Q: What chemical problem does this site pose?

A: The target is a carrier domain-containing protein from Alphaproteobacteria, and the site mixes two characters. Ala43, Val46, Tyr47, Pro62 and Phe66 offer a greasy, partly aromatic surface, while Asp41, Glu51, Glu54 and Glu63 surround it with negative charge. Arg23 is a lone positive spot. A binder has to cover the grease without stranding charge in it, and answer the acids at the rim. Everything here, structures and outcomes alike, is computed; nothing has been measured.

Q: Here are the two chains. The binder is an 87-residue minibinder.

Target sequence: MASDKGEAEITAWCVAHLAKGLRRPAEKIDPQAKFTRLGVDSAMAVYLVAELEEWLGRELAPELAFEYPTIATLARHLAGEPD

Starting binder sequence: VNWKKPDPSPFREHREEILGAKNIEEFFKALREFEFQAYDTIYERFAEEAEEDGDGEPSEDELEEAVLRYLAREMAALLREWKRRRR

Backbone model:
Amino acid sequence: MASDKGEAEITAWCVAHLAKGLRRPAEKIDPQAKFTRLGVDSAMAVYLVAELEEWLGRELAPELAFEYPTIATLARHLAGEPD
Amino acid sequence: VNWKKPDPSPFREHREEILGAKNIEEFFKALREFEFQAYDTIYERFAEEAEEDGDGEPSEDELEEAVLRYLAREMAALLREWKRRRR
Repeated sequence: MASDKGEAEITAWCVAHLAKGLRRPAEKIDPQAKFTRLGVDSAMAVYLVAELEEWLGRELAPELAFEYPTIATLARHLAGEPD
Repeated sequence: VNWKKPDPSPFREHREEILGAKNIEEFFKALREFEFQAYDTIYERFAEEAEEDGDGEPSEDELEEAVLRYLAREMAALLREWKRRRR
């Protein structure tokens, strides 16, 4: 089923989402940088997780963006969890 | 370090302005504007509480993370209420 999201797909999705929210080109969104270094505040973090929740079809706590504080670590965590 | 306050909620006085947003984009824009205006005051409160608790000084990164985590919990509650009102 193509709806299963892998680490690379989740990474690309988060990059696109934050590029829009930060009003930056996607290539300037470093997946290895902490959200705080990217300028992601609490409102953006909640928005990111709320949109991921809808896209993945899973309940997600907003605190995930702080437990996994980079796009790369968040995407790896989400891709590694079975539904 | 115990970050379970401040009391009252930082959004209490602005709650109705935030919940009056017409769509999700305006909702998060209102949250971001409030966060931008209030962040330093909230950070100072967290820093003061850490000193008073005698738990050792958290780094700037730890304080920032604690403040951002606290605000995110408050914002998630507001989002739930905003969605409920729009049902």

Which parts of the binder meet the target?

A: Helices 2 and 3. From helix 2, the binder's Ile24 and Phe28 cover Tyr47, Arg32 forms a salt bridge with Asp41, and Glu35 hydrogen-bonds to Ser42 despite sitting near Asp41. From helix 3, Leu68 and Ala72 meet Phe66, Arg73 pairs with Glu63, Met75 touches Ser42 and Ala43, and Ala76 rests on Pro62. This design is the first parent.

Q: Is predicted binding gained or reduced with A72M?

A: Reduced, so the parent stays. Binder Ala72, on helix 3, touches only Phe66. Met72 reaches Val46, Pro62 and Phe66, and binder Lys83 gains a salt bridge with Glu54. The contacts grow while the predicted ranking falls, so they don't explain the result.

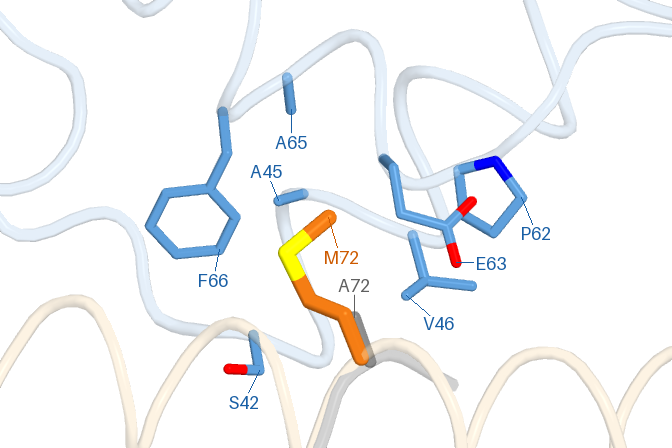
Close-up of A72M, with the old side chain in gray, the new one in orange and target residues, including Val46, Pro62 and Phe66, in blue. Dashes in these pictures mark polar contacts in a single prediction; the text goes by what most predictions agree on, which may be fewer bonds.

Q: Rate the pair R32G + A76P: does the model say helps, hurts, or neutral?

A: Hurts, badly, by prediction; the parent is kept. Arg32 pairs with Asp41 and lies on Ala43 and Met44, while Ala76 rests on Pro62. With both replacements, the model finds no reliable placement for either residue. Glycine removes the charged side chain and proline tends to break a helix, so either could be responsible; the pair can't say which.

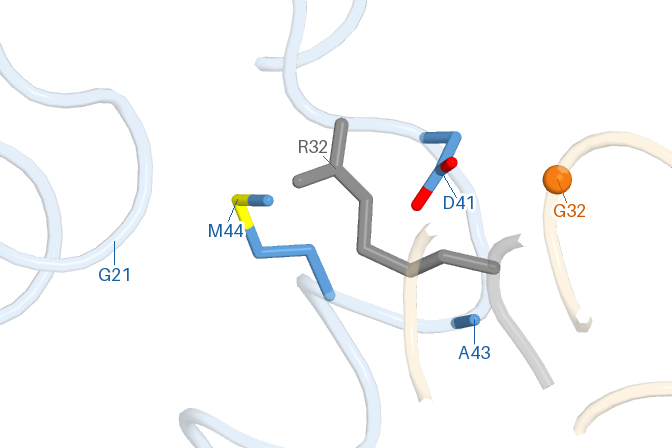
Close-up of R32G, with Asp41, Ala43 and Met44 of the target.

Q: Predicted gain, loss or no change from L68I?

A: Loss, and the parent stands. Leu68, on helix 3, packs against Asp41 and Phe66, and its backbone hydrogen-bonds to Ser42. Ile68 keeps the backbone bond and Phe66, but trades Asp41 for Ser42; binder Lys83 also gains a salt bridge with Glu53. Both side chains are greasy and equal in size, and these contacts give no clear reason for the drop.

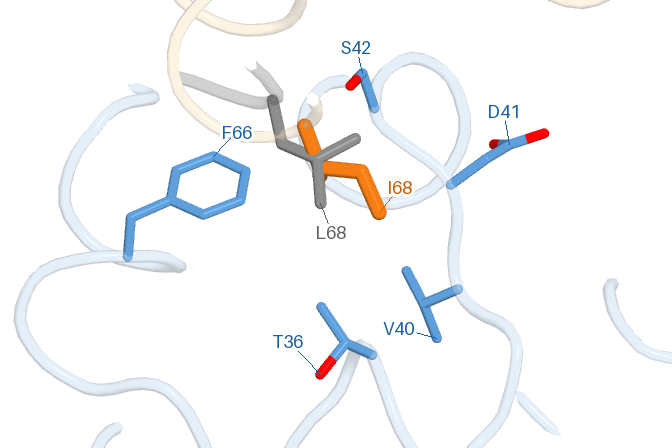
Close-up of L68I, with Asp41, Ser42 and Phe66 of the target.

Q: Does G20A + A72M compromise predicted binding relative to the running best?

A: Yes, it is expected to compromise it, and the parent is unchanged. Gly20, on helix 1, has no lasting target contact, and neither does Ala20. Met72 now touches Ser42, Val46 and Pro62 instead of Phe66, while binder Phe28 swaps Val46 for Met44. The drop matches that of A72M alone in direction; what G20A adds is unresolved.

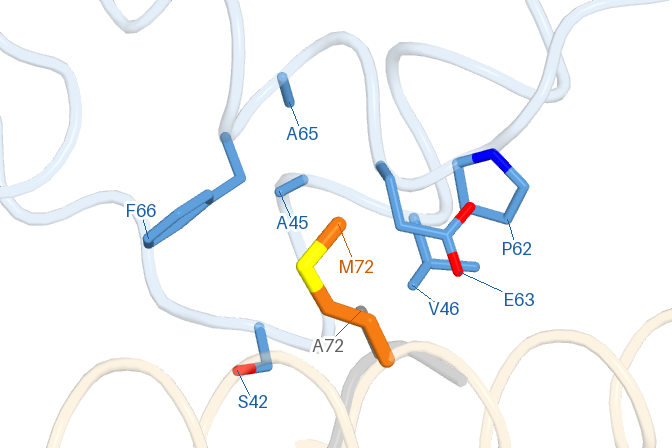
Close-up of A72M in the candidate that also carries G20A, with Ser42, Val46, Pro62 and Phe66 of the target.

Q: How should the E35S variant be ranked against the running best in predicted binding?

A: Below it, so Glu35 remains. This helix 2 side chain hydrogen-bonds to Ser42 and to the backbone of Ser42 and Ala43, although its negative charge lies close to Asp41. Ser35 makes no lasting contact. Serine is probably too short to replace those bonds, and losing them seems to outweigh any relief from the like charges.

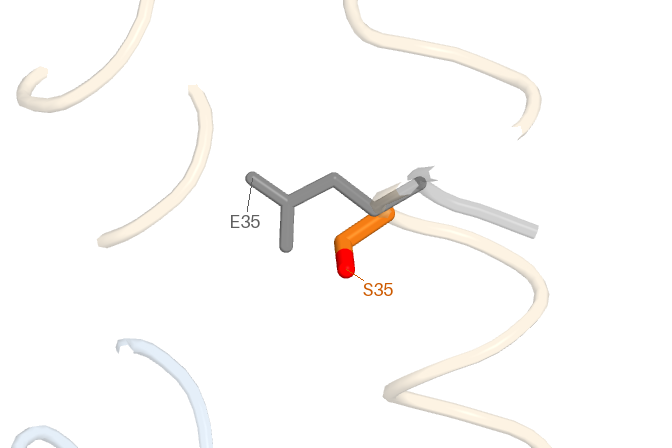
Close-up of E35S, with the old binder laid onto the new pose and no target residue near enough to be drawn.

Q: Is predicted binding gained or reduced with F28L + R87Q?

A: Gained, and this candidate becomes the parent. Phe28, in helix 2, covers Ala43, Val46 and Tyr47; Leu28 keeps Ala43 and Tyr47, while binder Met75 picks up Val46. Arg32 now also packs against Asp41, Arg69 pairs with Glu67, and Glu35 moves off Asp41, giving up its bonds to the target backbone. Residue 87, at the chain's end, touches nothing either way. The smaller leucine may let its neighbors settle better, but the two replacements aren't separated.

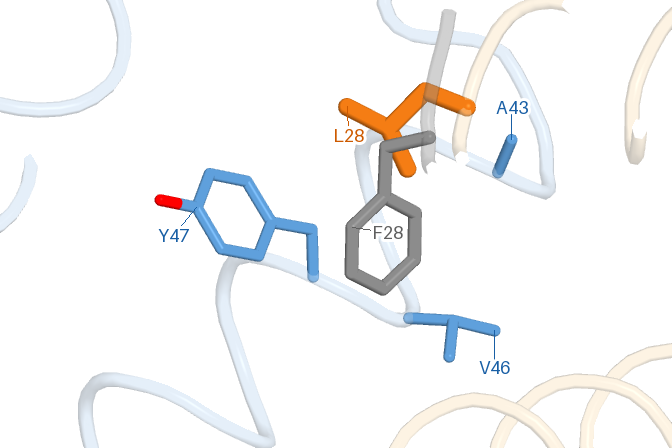
Close-up of F28L, with Ala43, Val46 and Tyr47 of the target.

Q: Rate E25K against this new parent: is it predicted to help, hurt, or stay neutral?

A: It hurts, by a large predicted margin, and isn't carried forward. Glu25, on helix 2, makes only slight contact with the target's Arg23. Lys25 sets a second positive charge beside it, and binder Leu79 loses Ala50. Repulsion between like charges is the likely reason.

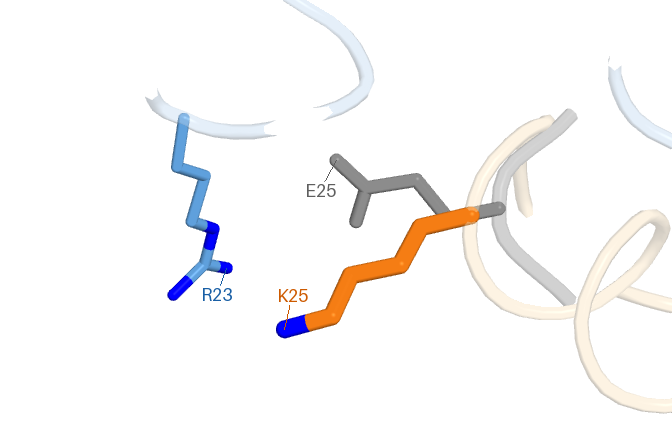
Close-up of E25K, with Arg23 of the target.

Q: Predicted gain, loss or no change from K83G?

A: Loss; Lys83 stays. Near the end of helix 3, it forms salt bridges with Glu51 and Glu54. Gly83 has no side chain to reach them, and binder Leu79 loses Ala50 as well. The missing positive charge opposite two acids probably accounts for the drop.

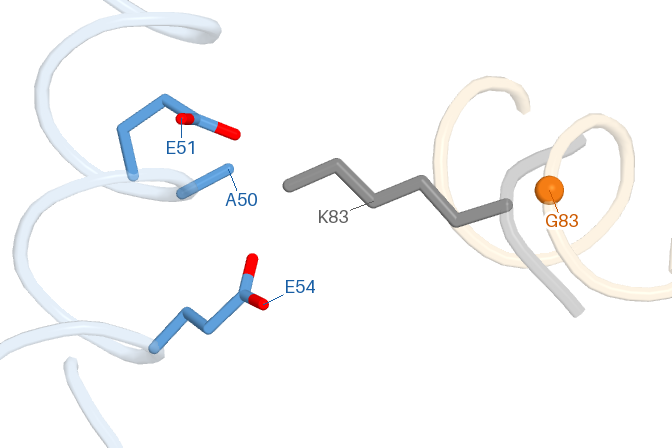
Close-up of K83G, with Ala50, Glu51 and Glu54 of the target.

Q: Does L28Y compromise predicted binding relative to the running best?

A: Yes, the model ranks it lower, and Leu28 is retained. Leu28 touches Ala43 and Tyr47; Tyr28 holds only Tyr47. Around it, Arg32 loses its packing on Asp41, Arg69 its salt bridge with Glu67, and Leu79 its contact with Tyr47. Glu35 returns to Asp41 and regains a bond to the backbone of Ser42. The bulkier ring may be disturbing its neighbors.

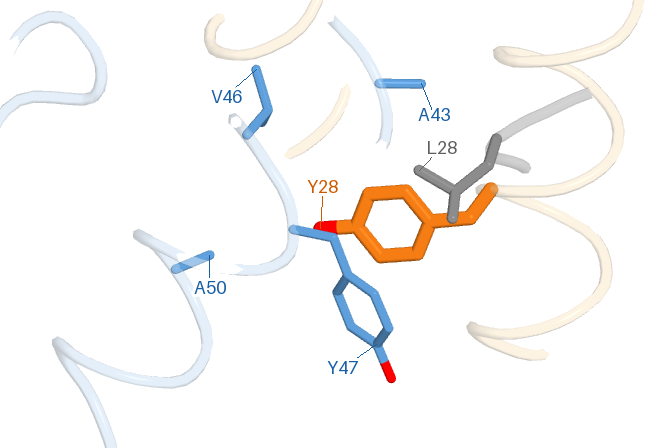
Close-up of L28Y, with Ala43, Val46, Tyr47 and Ala50 of the target.

Q: How should the I24F + R32M variant be ranked against the running best in predicted binding?

A: Far below it, so both original residues stay. On helix 2, Ile24 packs against Tyr47 and Arg32 holds Asp41 through a salt bridge. After the change, neither residue can be placed with confidence. Methionine has no charge to offer Asp41, a plausible part of the loss, but I24F comes with it and its share is unknown.

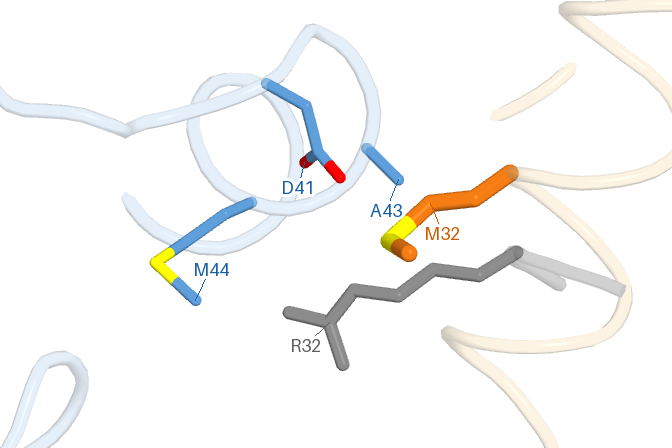
Close-up of R32M, with Asp41, Ala43 and Met44 of the target.

Q: Is predicted binding gained or reduced with I24S + E35R?

A: Reduced, severely, and the parent holds. Yet Ser24 still touches Tyr47, Arg35 still hydrogen-bonds to Ser42 as Glu35 does, and binder Met75 gains Ala43. The contact list doesn't explain the fall. Putting a small polar serine where greasy isoleucine meets an aromatic ring is one possible cost, though the pair leaves the blame undivided.

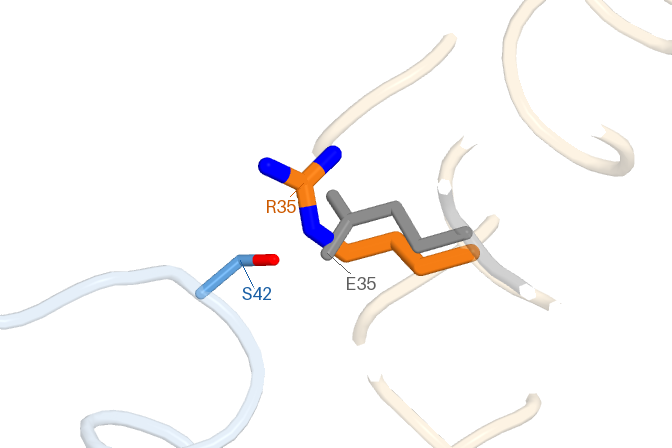
Close-up of E35R, with Ser42 of the target.

Q: Rate L28R + R73H: predicted to help, hurt, or do neither?

A: Hurts, again by a wide computed margin; neither replacement is kept. Arg28 retains Tyr47 but loses Ala43. On helix 3, Arg73 gives up its salt bridge with Glu63, and His73 hydrogen-bonds to that residue instead while also touching Pro62. A charge amid greasy neighbors at position 28 is a reasonable suspect, but this candidate can't isolate it.

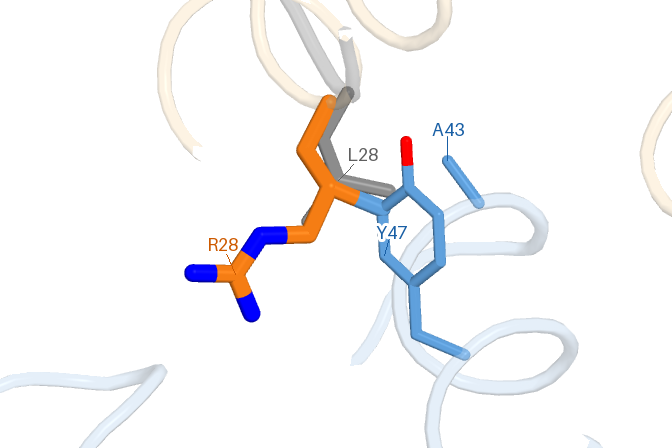
Close-up of L28R, with Ala43 and Tyr47 of the target.

Q: Predicted gain, loss or no change from L28K on its own?

A: Loss, and a large one, so Leu28 remains. Lys28 packs on Tyr47 and its backbone hydrogen-bonds there, but Ala43 is lost. Glu35 regains contacts with Ser42 but again sits near Asp41; Arg32 loses its packing on Asp41, Leu79 loses Ala50, and Lys83 loses its salt bridge with Glu51. Here position 28 changes alone, and the likely reason is that a positive charge is poorly suited to this greasy spot.

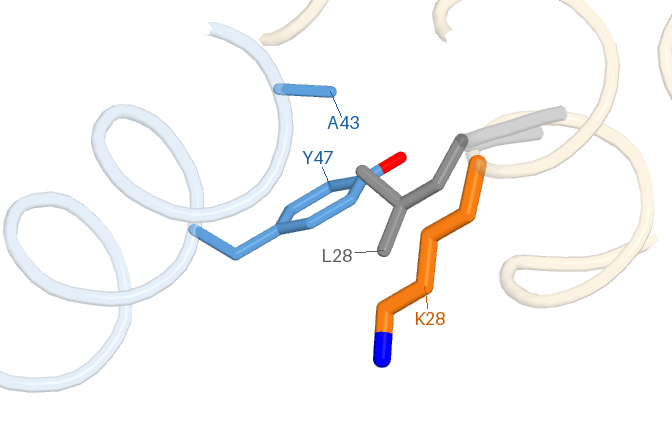
Close-up of L28K, with Ala43 and Tyr47 of the target.

Q: Does E65A compromise predicted binding relative to the running best?

A: No, it is a predicted improvement, and it becomes the new parent. Residue 65, on helix 3, has no lasting target contact as glutamate or alanine. Elsewhere, Ala72 gains Pro62, while Arg73 loses its packing on Glu63 and Leu79 loses Ala50. These shifts don't explain the gain. Removing a negative charge from a binder that faces an acidic surface may help at a distance.

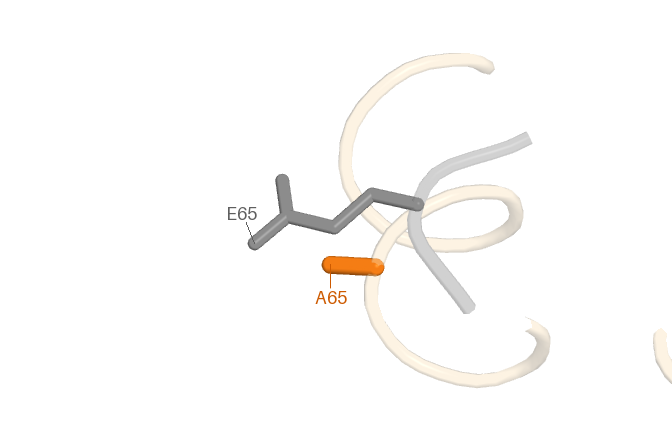
Close-up of E65A, with no target residue near enough to be drawn.

Q: How should the E25D + D53E variant be ranked against the running best in predicted binding?

A: About level, so the parent is retained. Glu25 now forms a salt bridge with Arg23, and Asp25 preserves it. Residue 53, at the far end of helix 2, touches nothing in either form. Both replacements conserve negative charge, which fits the flat result.

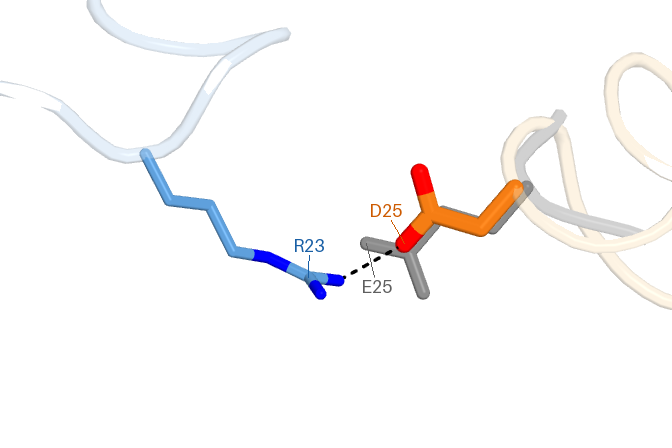
Close-up of E25D, with Arg23 of the target.

Q: Is predicted binding gained or reduced with K4R + A72M?

A: Neither; it is predicted to be about unchanged, and the parent stays. Residue 4, in a loop, makes no lasting contact before or after. Ala72 now touches Pro62, Glu63 and Phe66, whereas Met72 touches Val46 and Pro62, and binder Arg80 gains a salt bridge with Glu53. A72M ranks lower in the first parent but not here alongside K4R, and the contacts don't settle why.

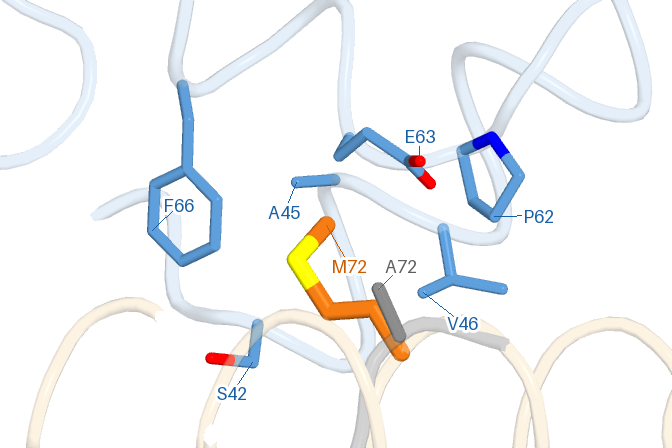
Close-up of A72M in the candidate that also carries K4R, with Val46, Pro62, Glu63 and Phe66 of the target.

Q: Rate Y70L + M75R: does the prediction say helps, hurts, or neutral?

A: Hurts, heavily, and the parent is unchanged. Tyr70 and Leu70 both lack lasting target contacts. Met75, on helix 3, covers Ser42, Ala43 and Val46; Arg75 keeps Ser42 and Val46 but drops Ala43, and Glu35 drifts back toward Asp41. A charged side chain in place of a greasy one here is the likelier problem, although Y70L isn't ruled out.

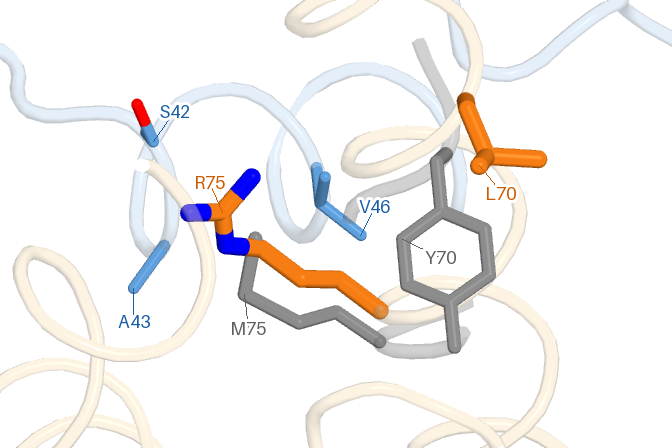
Close-up of M75R and Y70L, with Ser42, Ala43 and Val46 of the target.

Q: Predicted gain, loss or no change from L28F + A72V?

A: Loss, a large one, so neither is adopted. Phe28 touches Ala43 and Tyr47, just as Leu28 does. Val72 swaps Glu63 for Val46 while keeping Pro62 and Phe66. Leu79 gains Val46 and Arg80 a salt bridge with Glu53, but Leu31 loses Ala43. Such a modest reshuffling doesn't account for so big a drop, and the two replacements can't be told apart.

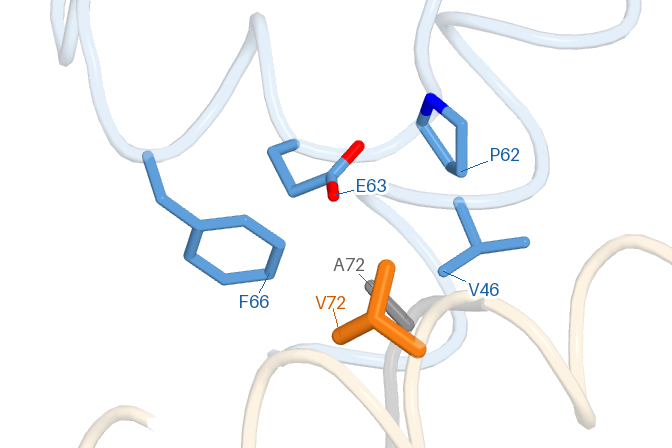
Close-up of A72V, with Val46, Pro62, Glu63 and Phe66 of the target.

Q: Does R32H compromise predicted binding relative to the running best?

A: No, it roughly matches it by prediction, and the parent keeps Arg32. Arginine holds Asp41 with a salt bridge; His32 packs on the same residue and hydrogen-bonds to it. Keeping a polar partner for Asp41 may be what makes the swap tolerable.

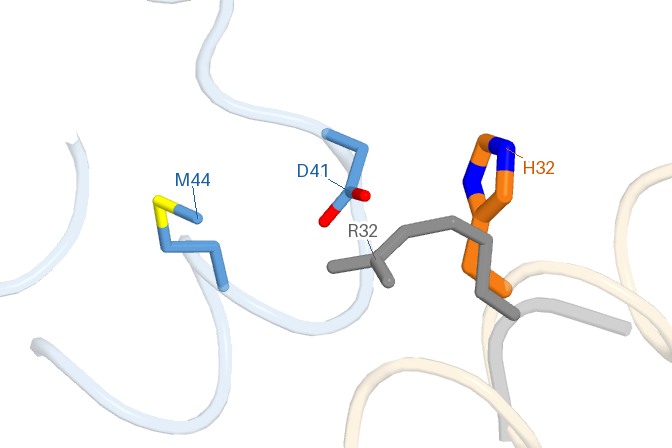
Close-up of R32H, with Asp41 and Met44 of the target.

Q: Which design is best overall, then?

A: The parent carrying F28L, R87Q and E65A. It is predicted to rank far above the starting design, with a confidently modelled interface.

Final binder sequence: VNWKKPDPSPFREHREEILGAKNIEEFLKALREFEFQAYDTIYERFAEEAEEDGDGEPSEDELEAAVLRYLAREMAALLREWKRRRQ

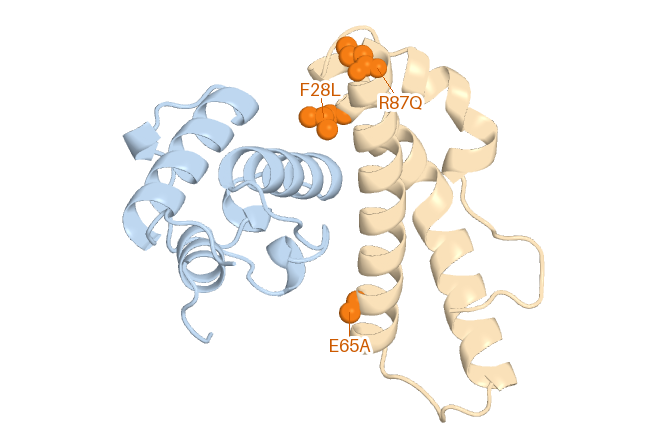
The whole final complex, with the target in pale blue, the binder in pale orange and the side chains that differ from the start as orange spheres.

Q: What does this target want from a binder?

A: The predictions favor a greasy core with charges matched around it. At position 28, leucine over Ala43 and Tyr47 is preferred: lysine and tyrosine each rank lower alone, and arginine and phenylalanine do so in pairs. Met75 should probably stay greasy, and Leu68 is favored over isoleucine. Ala72 is best left small, since methionine brings a loss or no gain, and valine fails in a pair.

Around that core, Lys83 answers Glu51 and Glu54, while Arg69 and Arg73 answer Glu63. Position 32 needs a partner for Asp41: arginine or histidine serves, whereas glycine and methionine appear only in failing pairs. Position 25 wants an acid for Arg23, and lysine there is strongly disfavored. Glu35 earns its place by hydrogen-bonding to Ser42, and serine doesn't replace it.

Avoid positive charge at position 28, and be wary of it at 75. Be cautious with proline inside helix 3, though it was tried only alongside R32G. Residues outside the contact zone deserve attention too, as E65A shows. And more contacts do not guarantee a better prediction: A72M adds them and still ranks lower in the first parent.